# Mutations in an antibody Fv against a cold-shock DNA-binding domain protein

The target was a cold-shock DNA-binding domain protein from the Bacteroidota/Chlorobiota group.

Target sequence (residues unprefixed): MAARRGVVKWFDAKKGYGFIIHPEGGADIFVHYSQIISERRFKTLRTGQIVEFELHEGPKGLHARNVVPLDEVQRKAASGERTPRQQQSHSLSRS

Starting Fv (heavy chain H: and light chain L:, each numbered sequentially): VH: EVQLQQSGPELVKPGASVKMSCKASGYTFADYIMHWVKQKPGQGLEWIGYIVISYGRAKYNEKFKGKATLTSDKSSSTAYMELSSLTSEDSAVYYCARGFAFAYWGQGTLVTVSA VL: DIVMTQSPATLSVTPGDRVSLSCRASQSIGNQLHWYRQKSHESPRLLIKYASQRLSGIPSRFSGSGSGSDFTLSINSVEPEDVGVYYCQNALVSPITFGSGTKLEIK

Predicted structure:
Amino acid sequence: MAARRGVVKWFDAKKGYGFIIHPEGGADIFVHYSQIISERRFKTLRTGQIVEFELHEGPKGLHARNVVPLDEVQRKAASGERTPRQQQSHSLSRS
Amino acid sequence: EVQLQQSGPELVKPGASVKMSCKASGYTFADYIMHWVKQKPGQGLEWIGYIVISYGRAKYNEKFKGKATLTSDKSSSTAYMELSSLTSEDSAVYYCARGFAFAYWGQGTLVTVSA
Amino acid sequence: DIVMTQSPATLSVTPGDRVSLSCRASQSIGNQLHWYRQKSHESPRLLIKYASQRLSGIPSRFSGSGSGSDFTLSINSVEPEDVGVYYCQNALVSPITFGSGTKLEIK
Repeated sequence: MAARRGVVKWFDAKKGYGFIIHPEGGADIFVHYSQIISERRFKTLRTGQIVEFELHEGPKGLHARNVVPLDEVQRKAASGERTPRQQQSHSLSRS
Repeated sequence: EVQLQQSGPELVKPGASVKMSCKASGYTFADYIMHWVKQKPGQGLEWIGYIVISYGRAKYNEKFKGKATLTSDKSSSTAYMELSSLTSEDSAVYYCARGFAFAYWGQGTLVTVSA
Repeated sequence: DIVMTQSPATLSVTPGDRVSLSCRASQSIGNQLHWYRQKSHESPRLLIKYASQRLSGIPSRFSGSGSGSDFTLSINSVEPEDVGVYYCQNALVSPITFGSGTKLEIK
């Protein structure tokens, strides 16, 4: 499986999940905090942050594994406010 | 002004190792990843890997695993690449480049491996 | 690995000509394609990111188009300073890969 690069659409640090904008124009890609590779105790992502990840398809839709924050944040997305988020129950059933 | 200043040229013998540096200025060093790129004389560009400065994780092109080692020192705002077990195939210019779309490049470090 | 194929290998033109440089990916990469120019004895310079987004400071005569696997860099009216080798880059999938380049020369 080849790693892909994408941009975080939003991530809810309290709920521990969010989405990555599909780099090829498909459906949004679910990301759970447990897949974030980081030395921080509280693993989170920022809106607009560039990440590298493995794209997987499960019964609940697309999800990301081994998500590496690349630290760079796209300017427009970085200044955007956090939008309301819905919990994606499909990907949570896999974890 | 963002600048990436690389260490000077290296003339080395086969079998030796070399460690080169890329000193960053004009931005917060830990906010961006650093890529490394190889270019043999008169040839194209080959991606070596990157290091995430904020937490020290490196990722390598499979071709360079065991050849290149990427590290950094946040206190000096400097990224490093070490090349081991040098052969003539390692003679090239090596660039550091910042960020996702490689908007900023160092000036390159020439490595010449000769017996 | 995604193979990036550039054509032509060399392009010799007269100042003022409109030119198009082709880049083809061996599989779809969406819009995750960047263009660089490298002048002799210099580092590469990023011109276009995400297939069509020109960087600040890059002259408007440069434009990028395409998506998926077929991409074009256009220069509306070539100037002598545009001499160099142009590289396209897959930015979607690791390993990052570059095309072999198109050398642009002025007659």

All structures and binding outcomes were predicted in silico rather than measured.

## H:I33T

H:I33, in CDR-H1, packed against L70 in a target loop. With threonine there, predicted binding rose sharply, and this design became the parent.

H:T33 kept the L70 contact and hydrogen-bonded to D71 through both backbone and side chain. The pose shifted, pairing the H:D31 and E72 backbones but breaking the bond from H:S54 to D71. Threonine probably suited this site because it is branched like isoleucine yet offers a hydroxyl to the acidic neighbor.

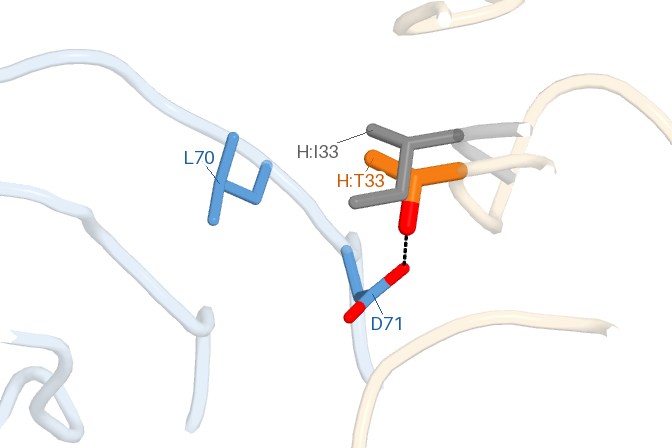
H:I33T beside L70 and D71, with the old side chain gray, the new one orange and target residues blue. Dashes in these pictures mark polar contacts in a single prediction; the discussion ignores those that don't recur across predictions.

## L:G30Y

L:G30, in CDR-L1, only grazed E24. The tyrosine variant was judged a severely impaired binder in the prediction.

The ring packed against E24, but the Fv moved, and CDR-H2 lost contacts with E52, V68 and P69. Accommodating the bulk may have pulled the heavy chain out of position.

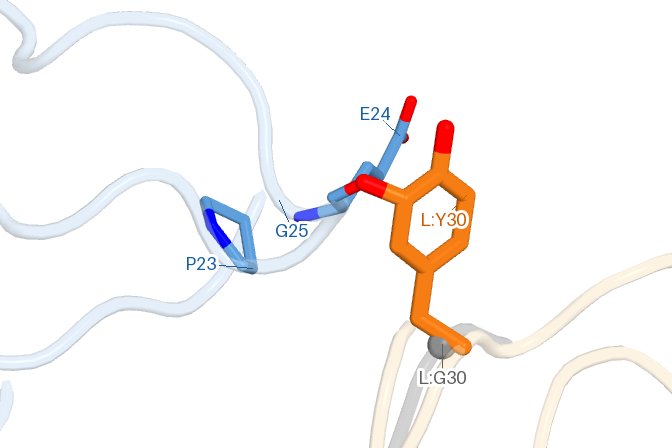
L:G30Y near P23, E24 and G25.

## H:R57Q and L:S94G

H:R57, in CDR-H2, rested on V68. L:S94, in CDR-L3, paired with the A3 backbone and hydrogen-bonded to E52. The double mutant showed greatly reduced predicted binding.

It could not be placed reliably on the target. Glycine removes the hydroxyl and loosens the backbone, but neither mutation was tested alone.

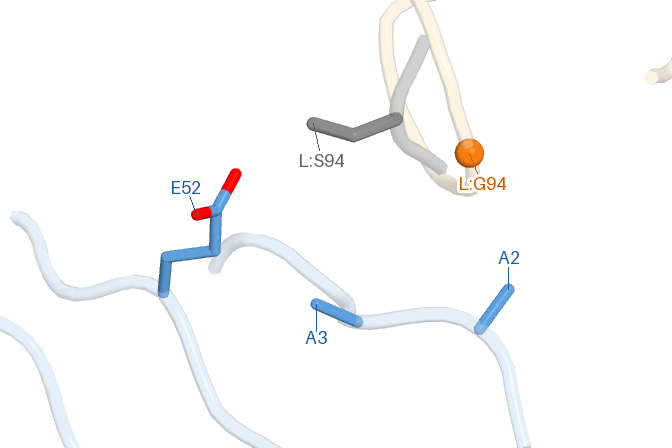
L:S94G near A2, A3 and E52.

## H:K59Q

H:K59, in CDR-H2, formed a salt bridge with E52 on a target strand. Glutamine seemed to hurt predicted binding badly.

H:Q59 scarcely reached E52, and the shifted pose lost the backbone bond from H:F100 to D71. A neutral amide was apparently a poor substitute for the positive charge.

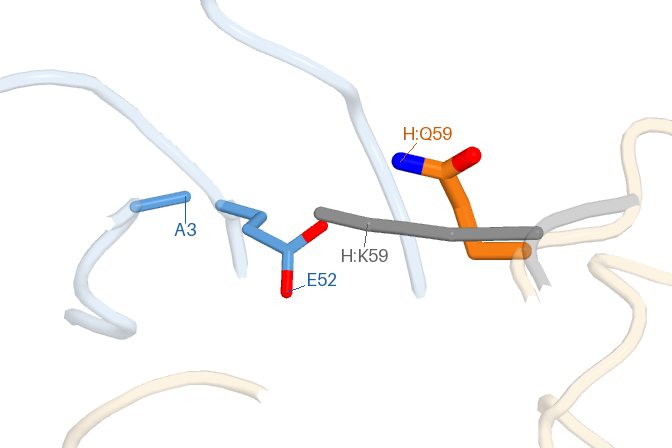
H:K59Q near A3 and E52.

## H:D31Y

H:D31, in CDR-H1, packed against E72 and paired with its backbone, despite their like charges. Compared with the parent, tyrosine produced far looser predicted binding.

No dependable pose emerged. Any relief of charge repulsion may have been outweighed by the ring's bulk.

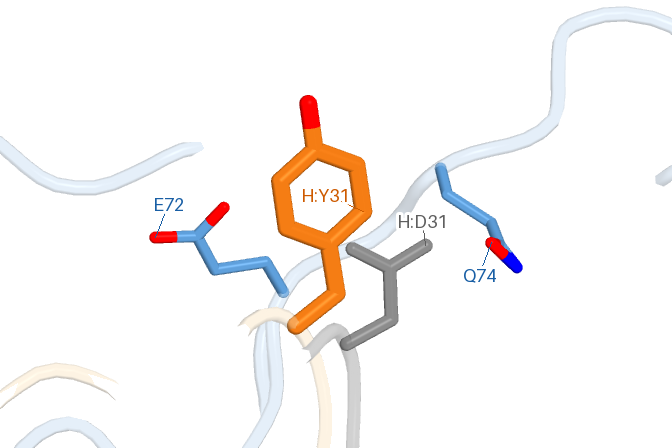
H:D31Y near E72 and Q74.

## H:R57F and L:A91E

H:R57 lay against V68, while L:A91, in CDR-L3, lightly touched R5. With both mutations, predicted binding stayed about level, and the parent was retained.

H:F57 covered I37 and V68, and the L:E91 backbone bonded to R5. In the altered pose, H:Y32 and the H:T33 backbone lost contacts with D71, possibly cancelling those gains.

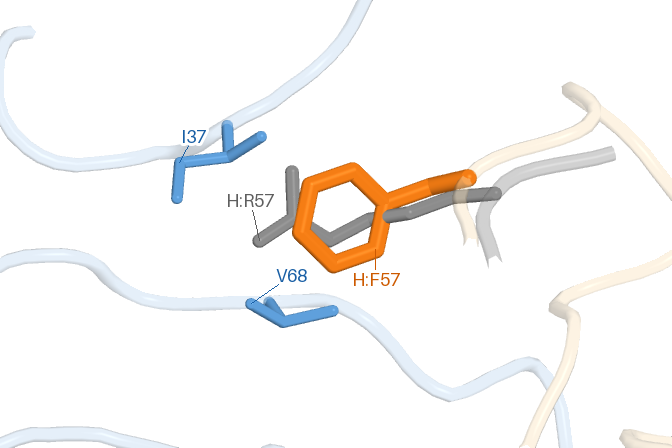
H:R57F beside I37 and V68.

## H:R57K, L:L92V and L:V93N

H:R57 contacted V68. In CDR-L3, L:L92 packed against R4, P23 and E24 and paired with the R5 backbone, while L:V93 touched A2. The predicted verdict was a much poorer binder.

The complex had no well-defined arrangement. Reduced nonpolar packing by CDR-L3 was one possible cause, although the three effects could not be separated.

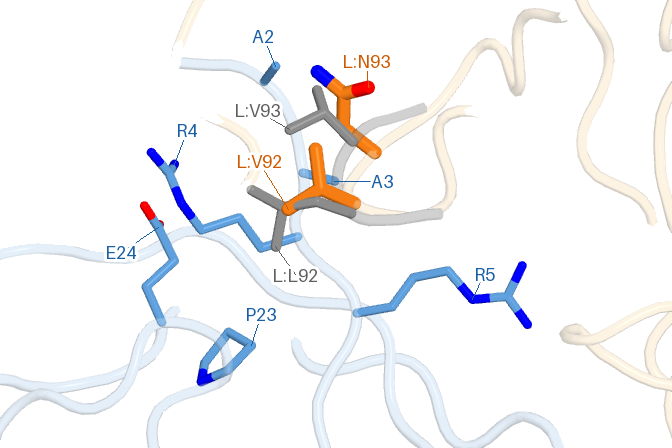
L:L92V and L:V93N near A2, A3, R4, R5, P23 and E24.

## L:S94W

L:S94 hydrogen-bonded to E52 and the A3 backbone. The tryptophan variant showed much weaker modelled binding.

The indole touched A3, R5, E52 and L70, but both hydrogen bonds disappeared and L:Q32 came away from P23. The large ring probably wedged the light chain out of place.

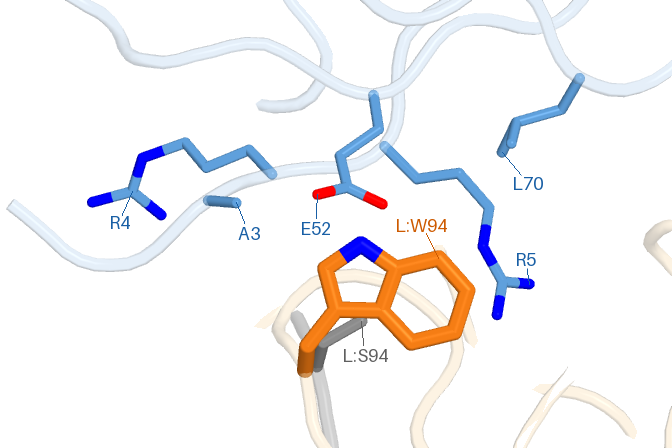
L:S94W among A3, R4, R5, E52 and L70.

## H:Y55L

H:Y55, in CDR-H2, packed against E39 and bonded to the P69 backbone. Leucine seemed to matter little for predicted binding and was not carried forward.

H:L55 settled against S38. The pose adjusted, bringing L:V93 onto R4 while losing contacts elsewhere, including the pairing of L:S94 with A3. The tyrosine hydroxyl thus appeared dispensable.

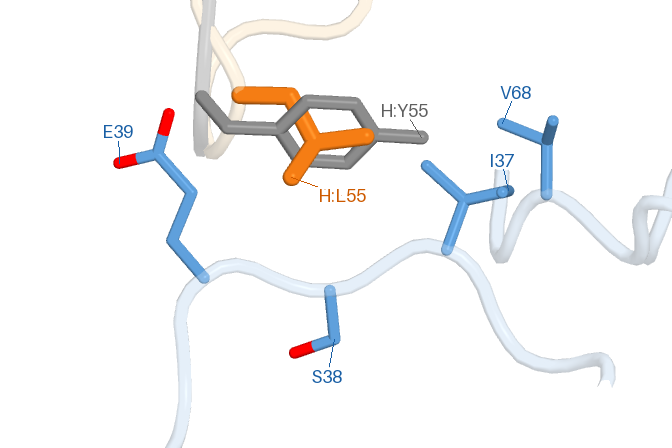
H:Y55L near I37, S38, E39 and V68.

## H:R57K, H:K59D and H:G99R

H:R57 touched V68, H:K59 formed its salt bridge with E52, and H:G99, in CDR-H3, brushed D71. Together, the mutations gave far weaker predicted binding than the parent.

No credible pose was found. Aspartate facing E52 would replace attraction with repulsion, consistent with H:K59Q, though the other mutations may have contributed.

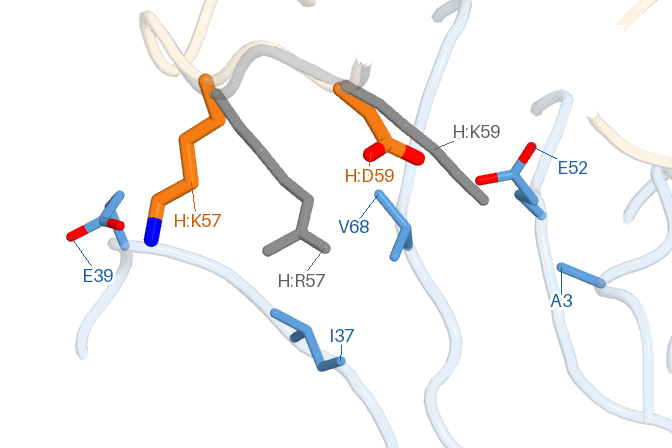
H:R57K and H:K59D near A3, I37, E39, E52 and V68.

## H:T33P

H:T33 packed against L70 and hydrogen-bonded to D71. With proline, computed binding fell steeply.

H:P33 only skimmed L70 and E72, and H:Y32 and H:F100 also lost contacts with D71. Proline has neither a hydroxyl nor a backbone NH, which likely explained the failure to hold this loop.

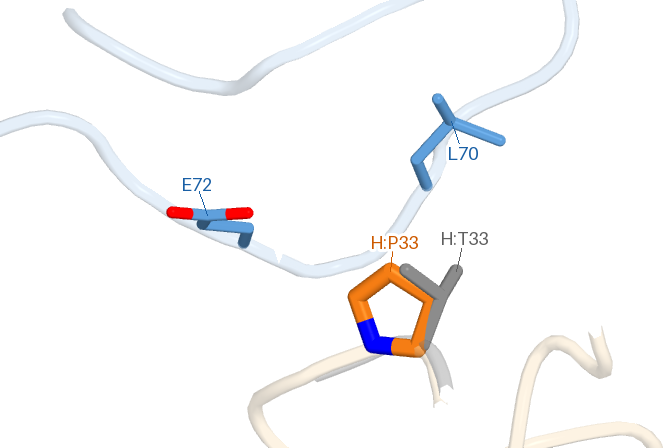
H:T33P near L70 and E72.

## H:Y55L, L:L92E and L:V93I

H:Y55 contacted E39 and P69, L:L92 engaged R4, R5, P23 and E24, and L:V93 touched A2. The variant was predicted to be a greatly impaired binder.

Its placement remained uncertain. Since H:Y55L alone had been tolerated, suspicion fell on the light-chain pair, particularly a glutamate introduced beside E24.

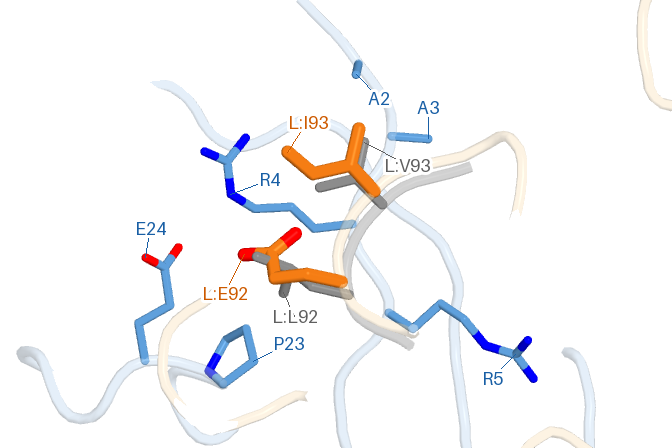
L:L92E and L:V93I near A2, A3, R4, R5, P23 and E24.

## H:D31H

H:D31 lay against E72, with their backbones bonded. The histidine variant showed sharply reduced predicted binding.

As with tyrosine, no reliable pose resulted. Rings may fit poorly here, but the contacts did not establish why aspartate was preferred beside another acid.

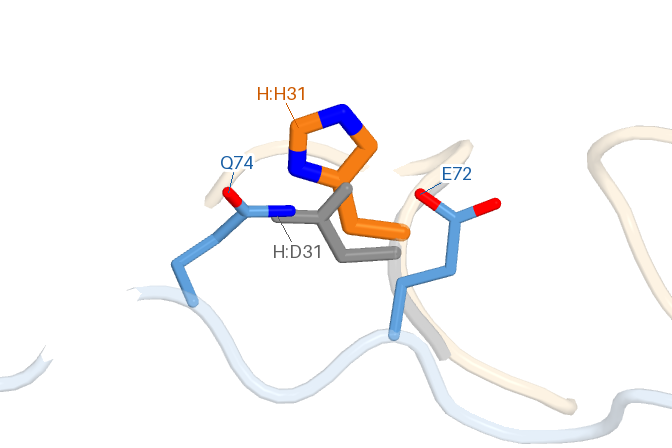
H:D31H near E72 and Q74.

## H:F100V and L:Q32W

H:F100, in CDR-H3, packed against I50 and bonded to D71 through its backbone. L:Q32, in CDR-L1, touched P23 and bonded to its backbone. The pair seemed to help predicted binding, and this design became the parent.

H:V100 kept both interactions and also reached L70, while L:W32 spread across R5, G6, V7 and P23. The smaller valine may have made room for the indole to cover this strand, but neither mutation was isolated.

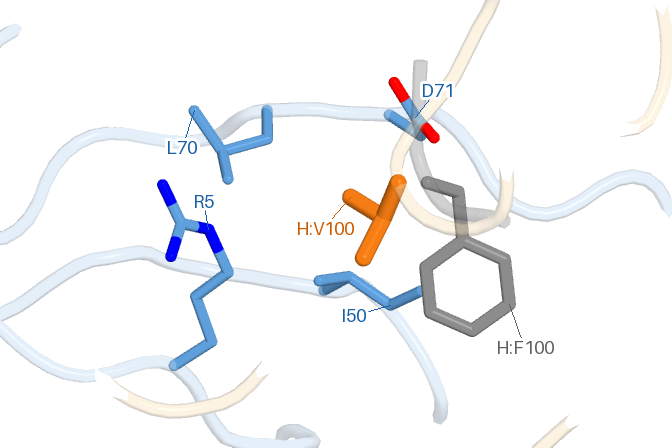
H:F100V among R5, I50, L70 and D71.

## H:R57Y, L:I29V and L:S94T

In the new parent, H:R57 touched I37, L:I29 in CDR-L1 had no stable target contact, and L:S94 bonded to R5, E52 and the A3 backbone. The mutations produced tighter predicted binding, and all three were carried forward.

H:Y57 covered both I37 and V68, as phenylalanine had. L:T94 kept the backbone pairing and turned its hydroxyl to the A3 backbone, while L:V29 still made no steady contact. Aromatic packing on a nonpolar patch plausibly helped, although the gain belonged to the combination.

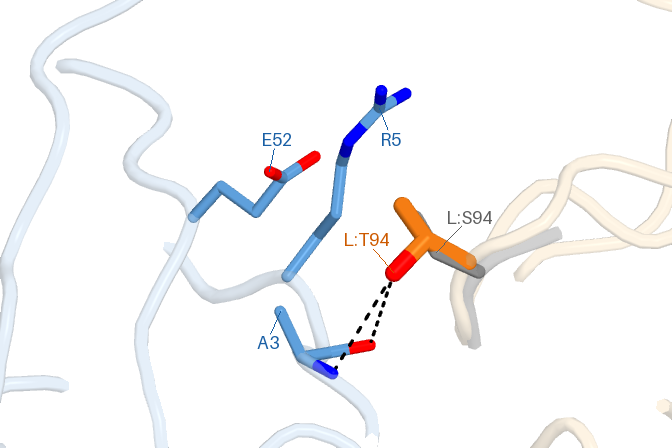
L:S94T beside A3, R5 and E52.

## H:V52K, L:Y50S and L:L92I

H:V52, in CDR-H2, grazed V68, P69 and L70, and L:Y50, in CDR-L2, grazed I50. L:L92 contacted R4, R5, P23 and E24. With these mutations, predicted binding went down, and the parent was kept.

H:K52 bonded to the P69 and L70 backbones, and the heavy-chain framework gained contacts with E39, S89 and H90. However, L:S50 made no lasting contact, L:I92 lost R4, H:Y55 released P69, H:Y57 left I37, and L:S28 lost its bond to E24. These losses apparently outweighed the additions.

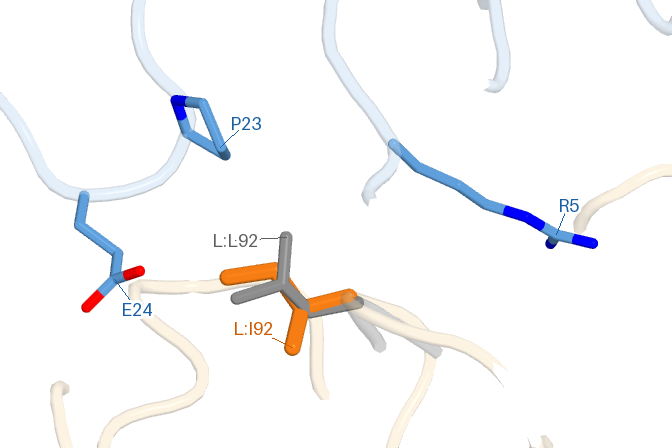
L:L92I near R5, P23 and E24.

## The best design and what the target favored

The best design carried H:I33T, H:R57Y, H:F100V, L:I29V, L:Q32W and L:S94T. It had a confidently modelled interface and far better predicted binding than the starting Fv.

Final sequence: VH: EVQLQQSGPELVKPGASVKMSCKASGYTFADYTMHWVKQKPGQGLEWIGYIVISYGYAKYNEKFKGKATLTSDKSSSTAYMELSSLTSEDSAVYYCARGVAFAYWGQGTLVTVSA VL: DIVMTQSPATLSVTPGDRVSLSCRASQSVGNWLHWYRQKSHESPRLLIKYASQRLSGIPSRFSGSGSGSDFTLSINSVEPEDVGVYYCQNALVTPITFGSGTKLEIK

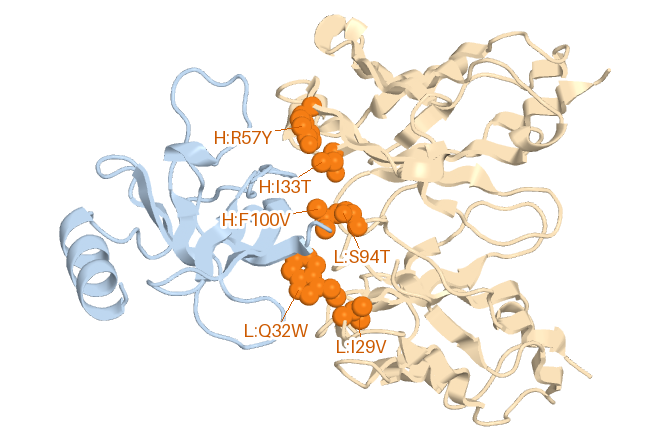
The final complex, with the target pale blue, the binder pale orange and side chains differing from the start as orange spheres.

The predictions favored a small hydroxyl-bearing residue at H:33 to engage D71 while packing on L70, and a positive charge at H:59 opposite E52. Aspartate was preferred at H:31, whose backbone paired with E72. CDR-L3 held the target's N-terminal segment, with leucine at L:92 and serine or threonine at L:94.

With support only from combined mutations, the predictions also favored an aromatic at H:57 over I37 and V68, valine at H:100 against I50 and L70, and tryptophan at L:32 across the R5–V7 strand. H:55 accepted either tyrosine or leucine.

They argued against rings at H:31, L:30 and L:94, proline at H:33, and loss of the charge at H:59. Added contacts were no guarantee of better predicted binding when existing ones were displaced.